Target, a glutaredoxin family protein from Gammaproteobacteria: MKSTTPILTFYHRENCHLCEDMWRHLRELQTGRDFDFELVRVDVDSDNVLQQRFGTLVPVLLGDDRVICNYYLDPEALERYLTGVV

Starting binder, a 94-residue minibinder: SRFIRRLVELNGEELSEEVRREIEELAENLPEYILEDMIDALASGGSTVPIFDFVLEAREKLSPEERKIFDEMVELQRELMYKAYKRRLRRRQQ

The site on the target comprised a helical stretch from Gln52 to Leu57, strand residues Val60, Val67 and Asn70, and an adjoining patch formed by His17, Leu18, Tyr71 and Tyr72. All structures and binding effects described here were computational predictions, with no experimental measurement behind them.

The binder met this surface with its fourth and fifth helices. On the fourth, Phe52 lay against the target's Phe54, Leu57, Val60, Val67 and Asn70, with Val49, Val55 and Leu56 extending the hydrophobic contact. Thr48 and Arg59 supplied hydrogen bonds. On the fifth, Asp71, Val74 and Glu75 gathered around the target's Thr56, while Arg78, Met81, Tyr82 and Tyr85 covered the adjoining patch. Each candidate was compared with the parent sequence, meaning the best design up to that point.

The first candidate, E79N+Y85I, ranked lower than the starting binder. Neither glutamate nor asparagine at position 79 held a steady contact, and Ile85 still rested on the target's Tyr72, as the tyrosine had. The binder's Arg78 even gained a hydrogen bond to the backbone of target Val58. These contacts did not explain the decline, which could not be assigned to either substitution.

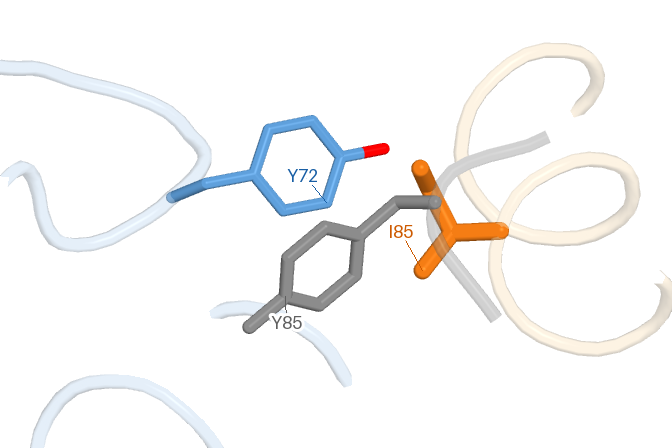
Y85I beside target Tyr72, with the old side chain in gray, the new one in orange and the target residue in blue. Dashes in these pictures mark polar contacts in a single prediction; the text follows the consensus of the predictions, so the two can differ.

I39L+K83M left the ranking essentially unchanged. Position 39, in the binder's third helix, and position 83, in its fifth, made no lasting contact with the target before or after. New hydrogen bonds from Arg59 to target Gln52 and from Arg78 to the backbone of target Val58 brought no evident advantage, and the parent was kept.

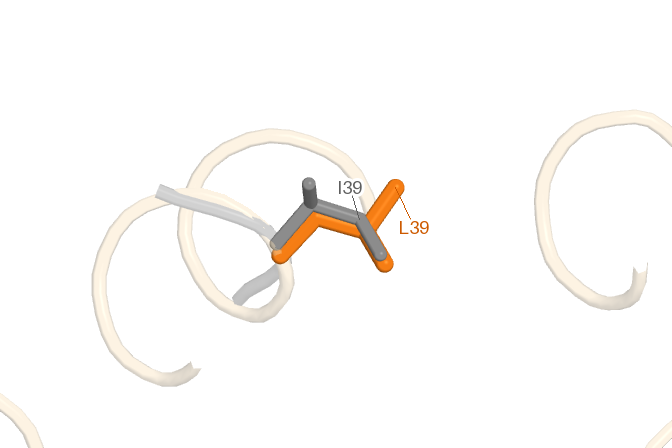
I39L, with no target residue near enough to be drawn.

With R78M, predicted binding became much weaker. Arg78 had lain against the target's Leu18 and Tyr71, but the methionine variant could not be placed reliably on the target. Methionine offers a long nonpolar chain without arginine's flat, charged, hydrogen-bonding tip, so that tip may have mattered, although no dependable structure was available to confirm it.

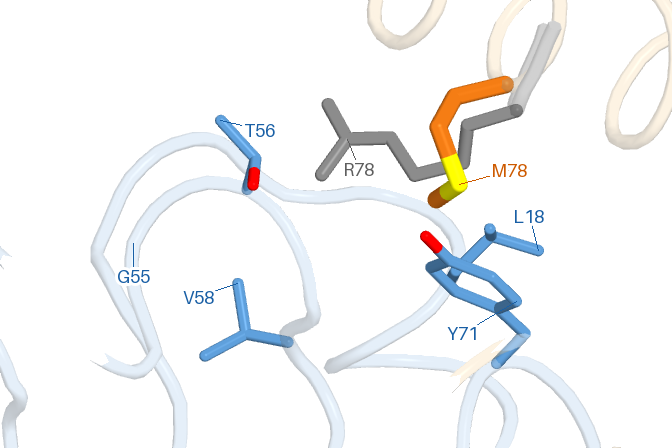
R78M with target Leu18, Gly55, Thr56, Val58 and Tyr71.

V55I ranked far lower than the parent. The binder's Val55 had touched target Leu57, and with isoleucine the binding arrangement became uncertain. Since the two side chains differ by only a methylene group, a plausible inference was that this spot had little room to spare.

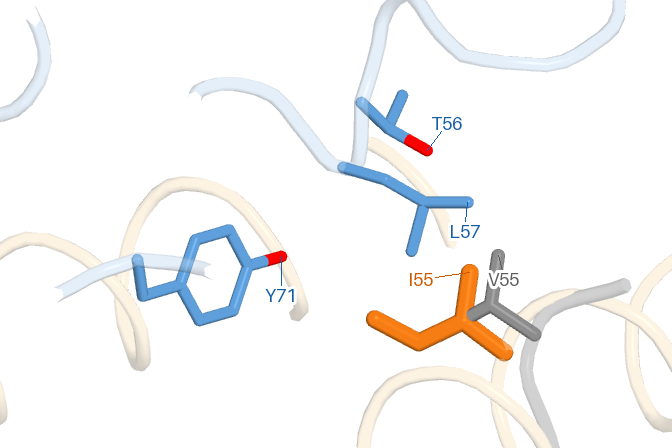
V55I with target Thr56, Leu57 and Tyr71.

R59Q+K86Q was predicted to bind more tightly and became the parent sequence. Arg59 had hydrogen-bonded to the backbone of target Gln52, whereas Gln59 engaged the backbone of both Gln52 and Arg53. The binder's Arg67 also gained a bond to the Gln52 backbone, while position 86 remained out of steady contact. A neutral amide may have suited this helix better than a positive charge beside target Arg53, but neither substitution was tested alone.

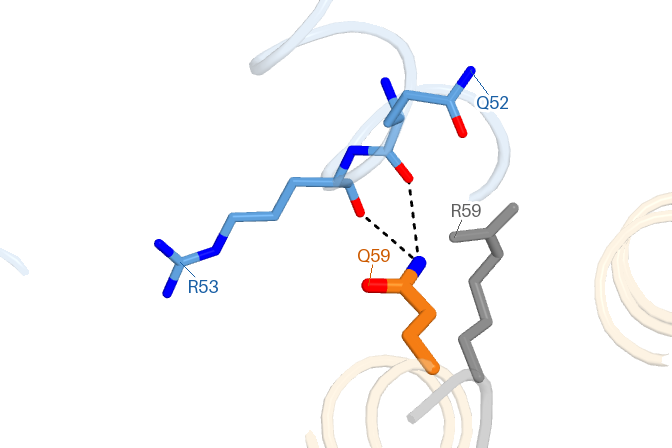
R59Q with target Gln52 and Arg53.

Y85S made no appreciable difference to the ranking and was not adopted. The small serine gave up the contact that the binder's Tyr85 had made with target Tyr72, which suggested that this aromatic pairing was dispensable in this parent.

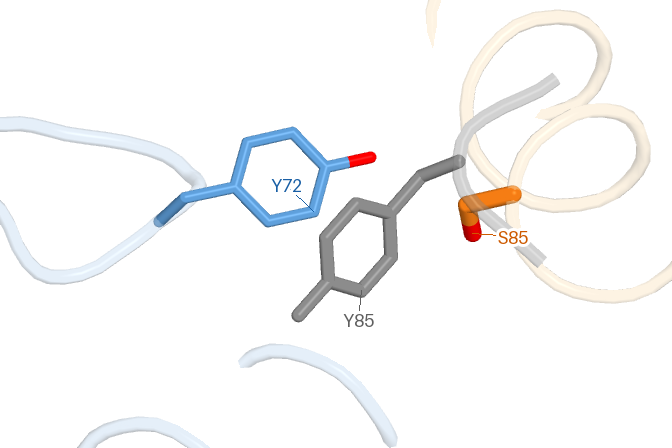
Y85S beside target Tyr72.

The candidate D71S+Y85H was predicted to bind more weakly. His85 preserved the contact with target Tyr72, but Ser71 only grazed target Thr56, against which the aspartate had rested. The binder's Glu75 also left Thr56, and Arg67 lost its bond to the Gln52 backbone. The disturbance thus centered on the start of the fifth helix, though this pair alone could not establish which substitution was responsible.

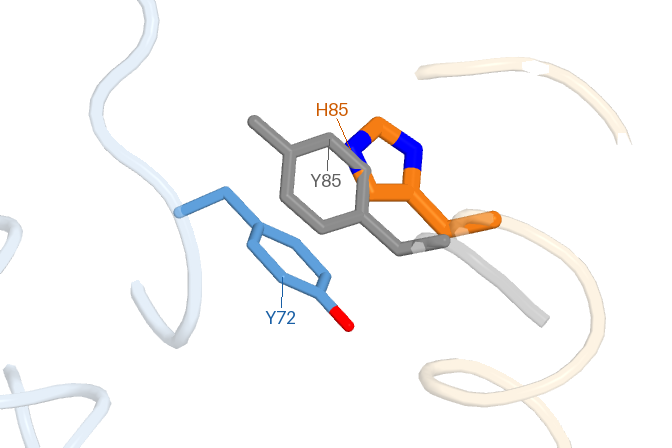
Y85H beside target Tyr72.

For T48E+Y82F, the ranking fell sharply. Thr48 had hydrogen-bonded to the side chain and backbone of target Asn70 and touched Tyr71. Glutamate abandoned these interactions and brought a negative charge close to target Asp74. Phe82 kept contact with target Leu18 and added His17, but the backbone hydrogen bond between position 82 and target Tyr72 disappeared. Elsewhere, Gln59 lost its backbone bonds, and target Arg13 formed a salt bridge with the binder's Glu75 while lying near the like-charged Arg78. Trading a compact hydroxyl partner for a repelled carboxylate was the likelier cause, although Y82F may have contributed.

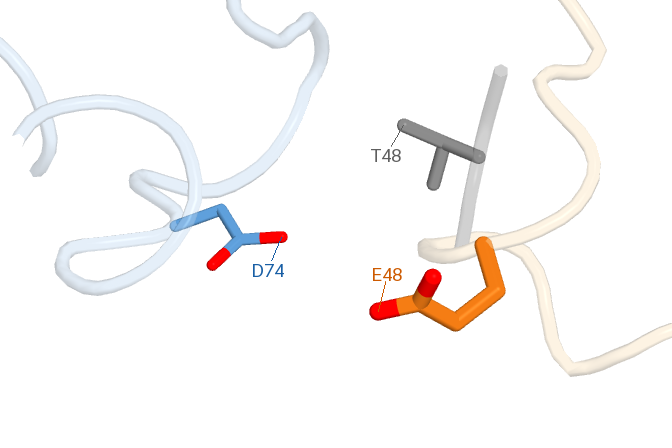
T48E near target Asp74, with the old binder superimposed on the new pose.

K83M on its own ranked level with the parent, which was retained. Neither lysine nor methionine engaged the target, in keeping with the earlier neutral result for I39L+K83M.

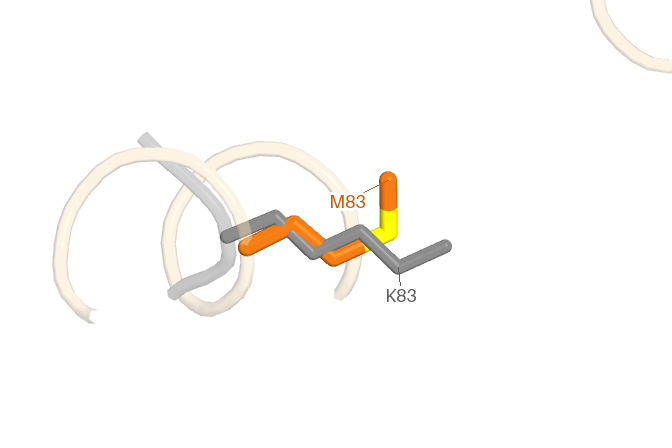
K83M, with no target residue within drawing range.

The single substitution D71S ranked lower. Serine again made only marginal contact with target Thr56, and the binder's Arg67 again lost its bond to the Gln52 backbone. A decline therefore did not require Y85H. Asp71 may both have filled space beside Thr56 and helped orient Arg67, about one helical turn away.

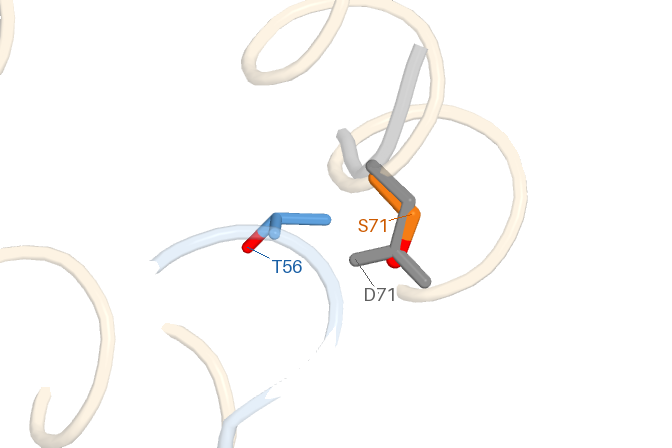
D71S beside target Thr56.

Q59E+R67V was predicted to bind much more weakly. Both binder positions had hydrogen-bonded to the target backbone around Gln52 and Arg53, and neither replacement kept a steady contact. Backbone carbonyls at the end of a helix need hydrogen-bond donors, which glutamate and valine side chains do not normally provide, and this probably underlay the loss. The binder's Val74 and Glu75 also withdrew from Thr56, and Thr48 from Tyr71, although Met81 gained contact with Tyr72.

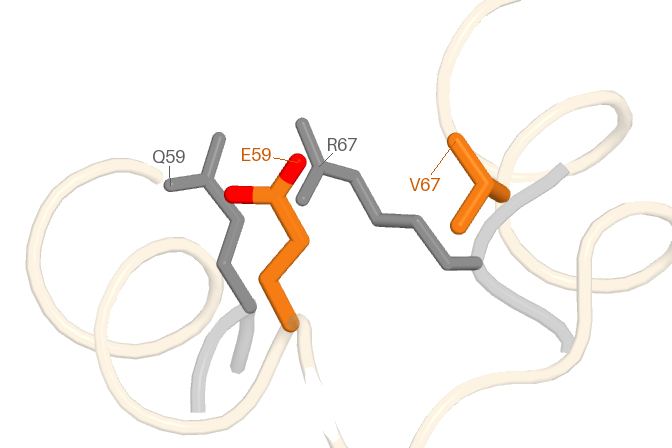
Q59E+R67V, with the old binder superimposed on the new pose and no target residue close enough to draw.

E28K ranked far higher and was carried forward as the parent sequence. Position 28, in the binder's second helix, had no steady target contact with either charge. The differences appeared elsewhere: the binder's Glu79 formed a hydrogen bond with target His17, Tyr82 settled against the same histidine, and Thr48 reached Tyr72, while Gln59 released the Gln52 backbone. The charge reversal may have acted through the binder's fold or long-range electrostatics, but the contacts did not reveal how.

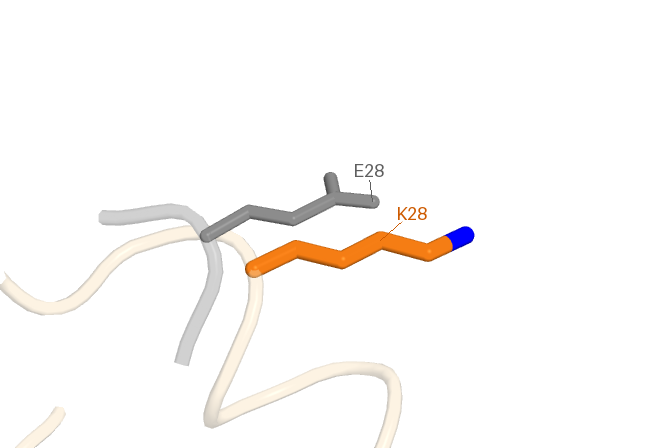
E28K, with no target residue near enough to appear.

Against this parent, V49M+E79K ranked far lower. Met49 extended the binder's contact from target Val67 to Cys69, but neighboring Thr48 no longer nestled against Asn70. Lys79 failed to keep the hydrogen bond to target His17, and Glu75 left Thr56, although Gln59 regained the Gln52 backbone. Crowding by methionine, loss of the carboxylate, or both could have been responsible.

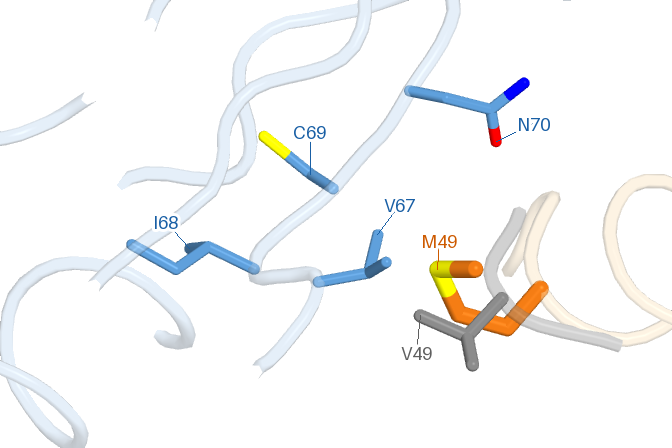
V49M with target Val67, Ile68, Cys69 and Asn70.

Y85A weakened predicted binding considerably. Alanine scarcely reached target Tyr72, and although the binder's Tyr82 gained a backbone hydrogen bond with that residue, Thr48 lost contact with it and Glu79 lost its bond to His17. Because serine had been tolerated earlier, side-chain size alone was an insufficient explanation.

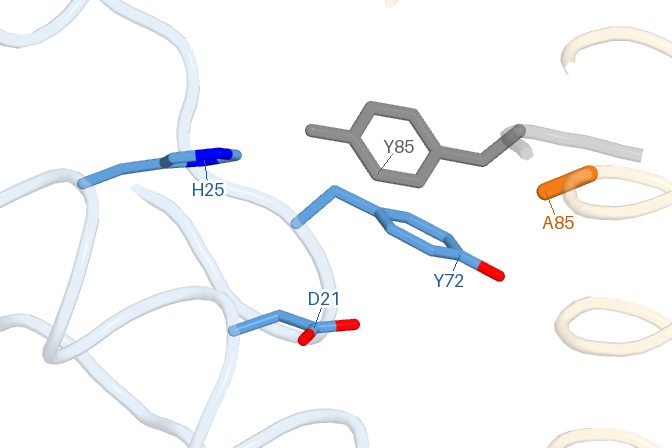
Y85A with target Asp21, His25 and Tyr72.

Y85L likewise ranked far lower. Leucine maintained contact with target Tyr72, yet the bond between binder Glu79 and target His17 vanished again. Tyr85 may have supported the arrangement that arose with E28K, which would fit the tolerance of serine before that bond existed.

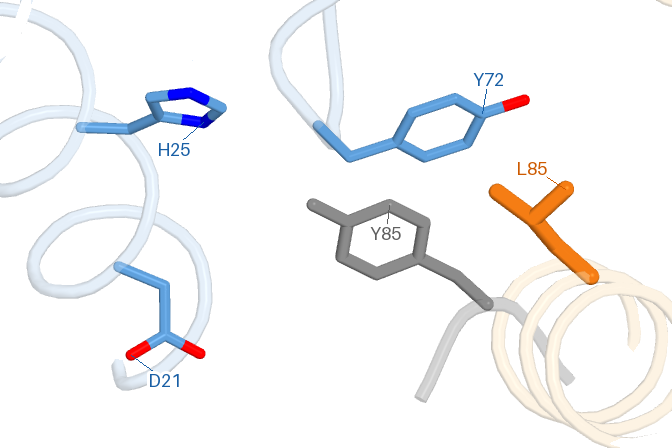
Y85L with target Asp21, His25 and Tyr72.

E75K ranked about the same as the parent and was not kept. Lysine lay against target Thr56 as glutamate had, suggesting that this contact relied on the aliphatic part of the side chain more than on its charge.

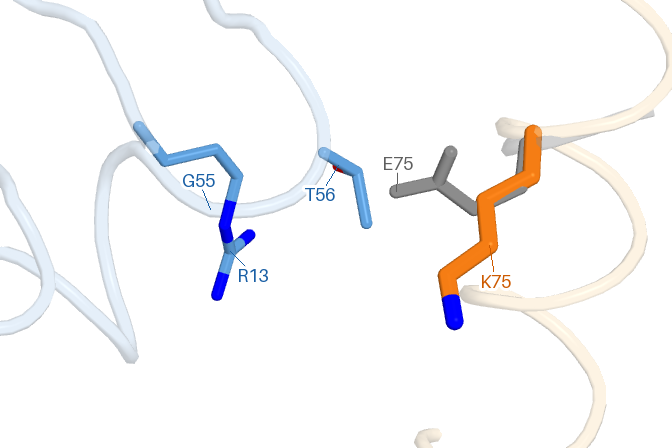
E75K with target Arg13, Gly55 and Thr56.

The best design combined E28K+R59Q+K86Q, ranked far higher than the starting binder and had a confidently predicted interface.

Final binder: SRFIRRLVELNGEELSEEVRREIEELAKNLPEYILEDMIDALASGGSTVPIFDFVLEAQEKLSPEERKIFDEMVELQRELMYKAYQRRLRRRQQ

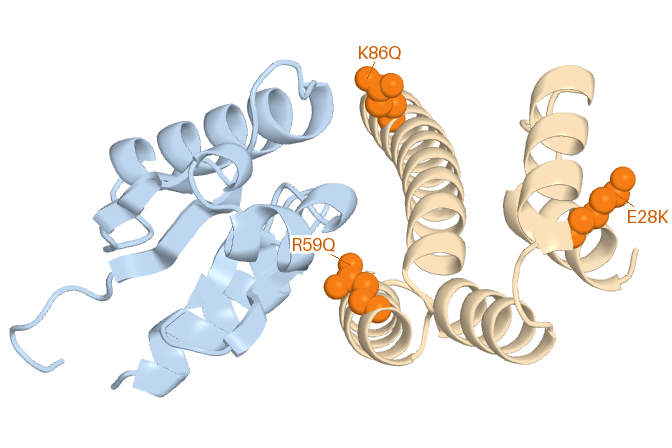
The final complex, with the target in pale blue, the binder in pale orange and the side chains that differ from the start as orange spheres.

Overall, the predictions favored a closely fitted hydrophobic center bordered by specific polar contacts. The center comprised binder Val49, Val55 and the untested Phe52 and Leu56, facing the target's Phe54, Leu57, Val60 and Val67. Around it, the preferred binder residues were Thr48 at Asn70, the donors Gln59 and Arg67 at the Gln52–Arg53 backbone, Asp71 beside Thr56, and Arg78 against Leu18, Tyr71 and the Val58 backbone. With Lys28 present away from the interface, the favored arrangement also placed Glu79 and Tyr82 at target His17 and Tyr85 on target Tyr72. Binder positions 39, 75 and 83 tolerated the substitutions tried. The predictions disfavored extra bulk at binder position 55, serine at 71, methionine at 78 and aliphatic replacements at 85, as well as candidates that removed the donors at 59 and 67 or placed a carboxylate near target Asp74.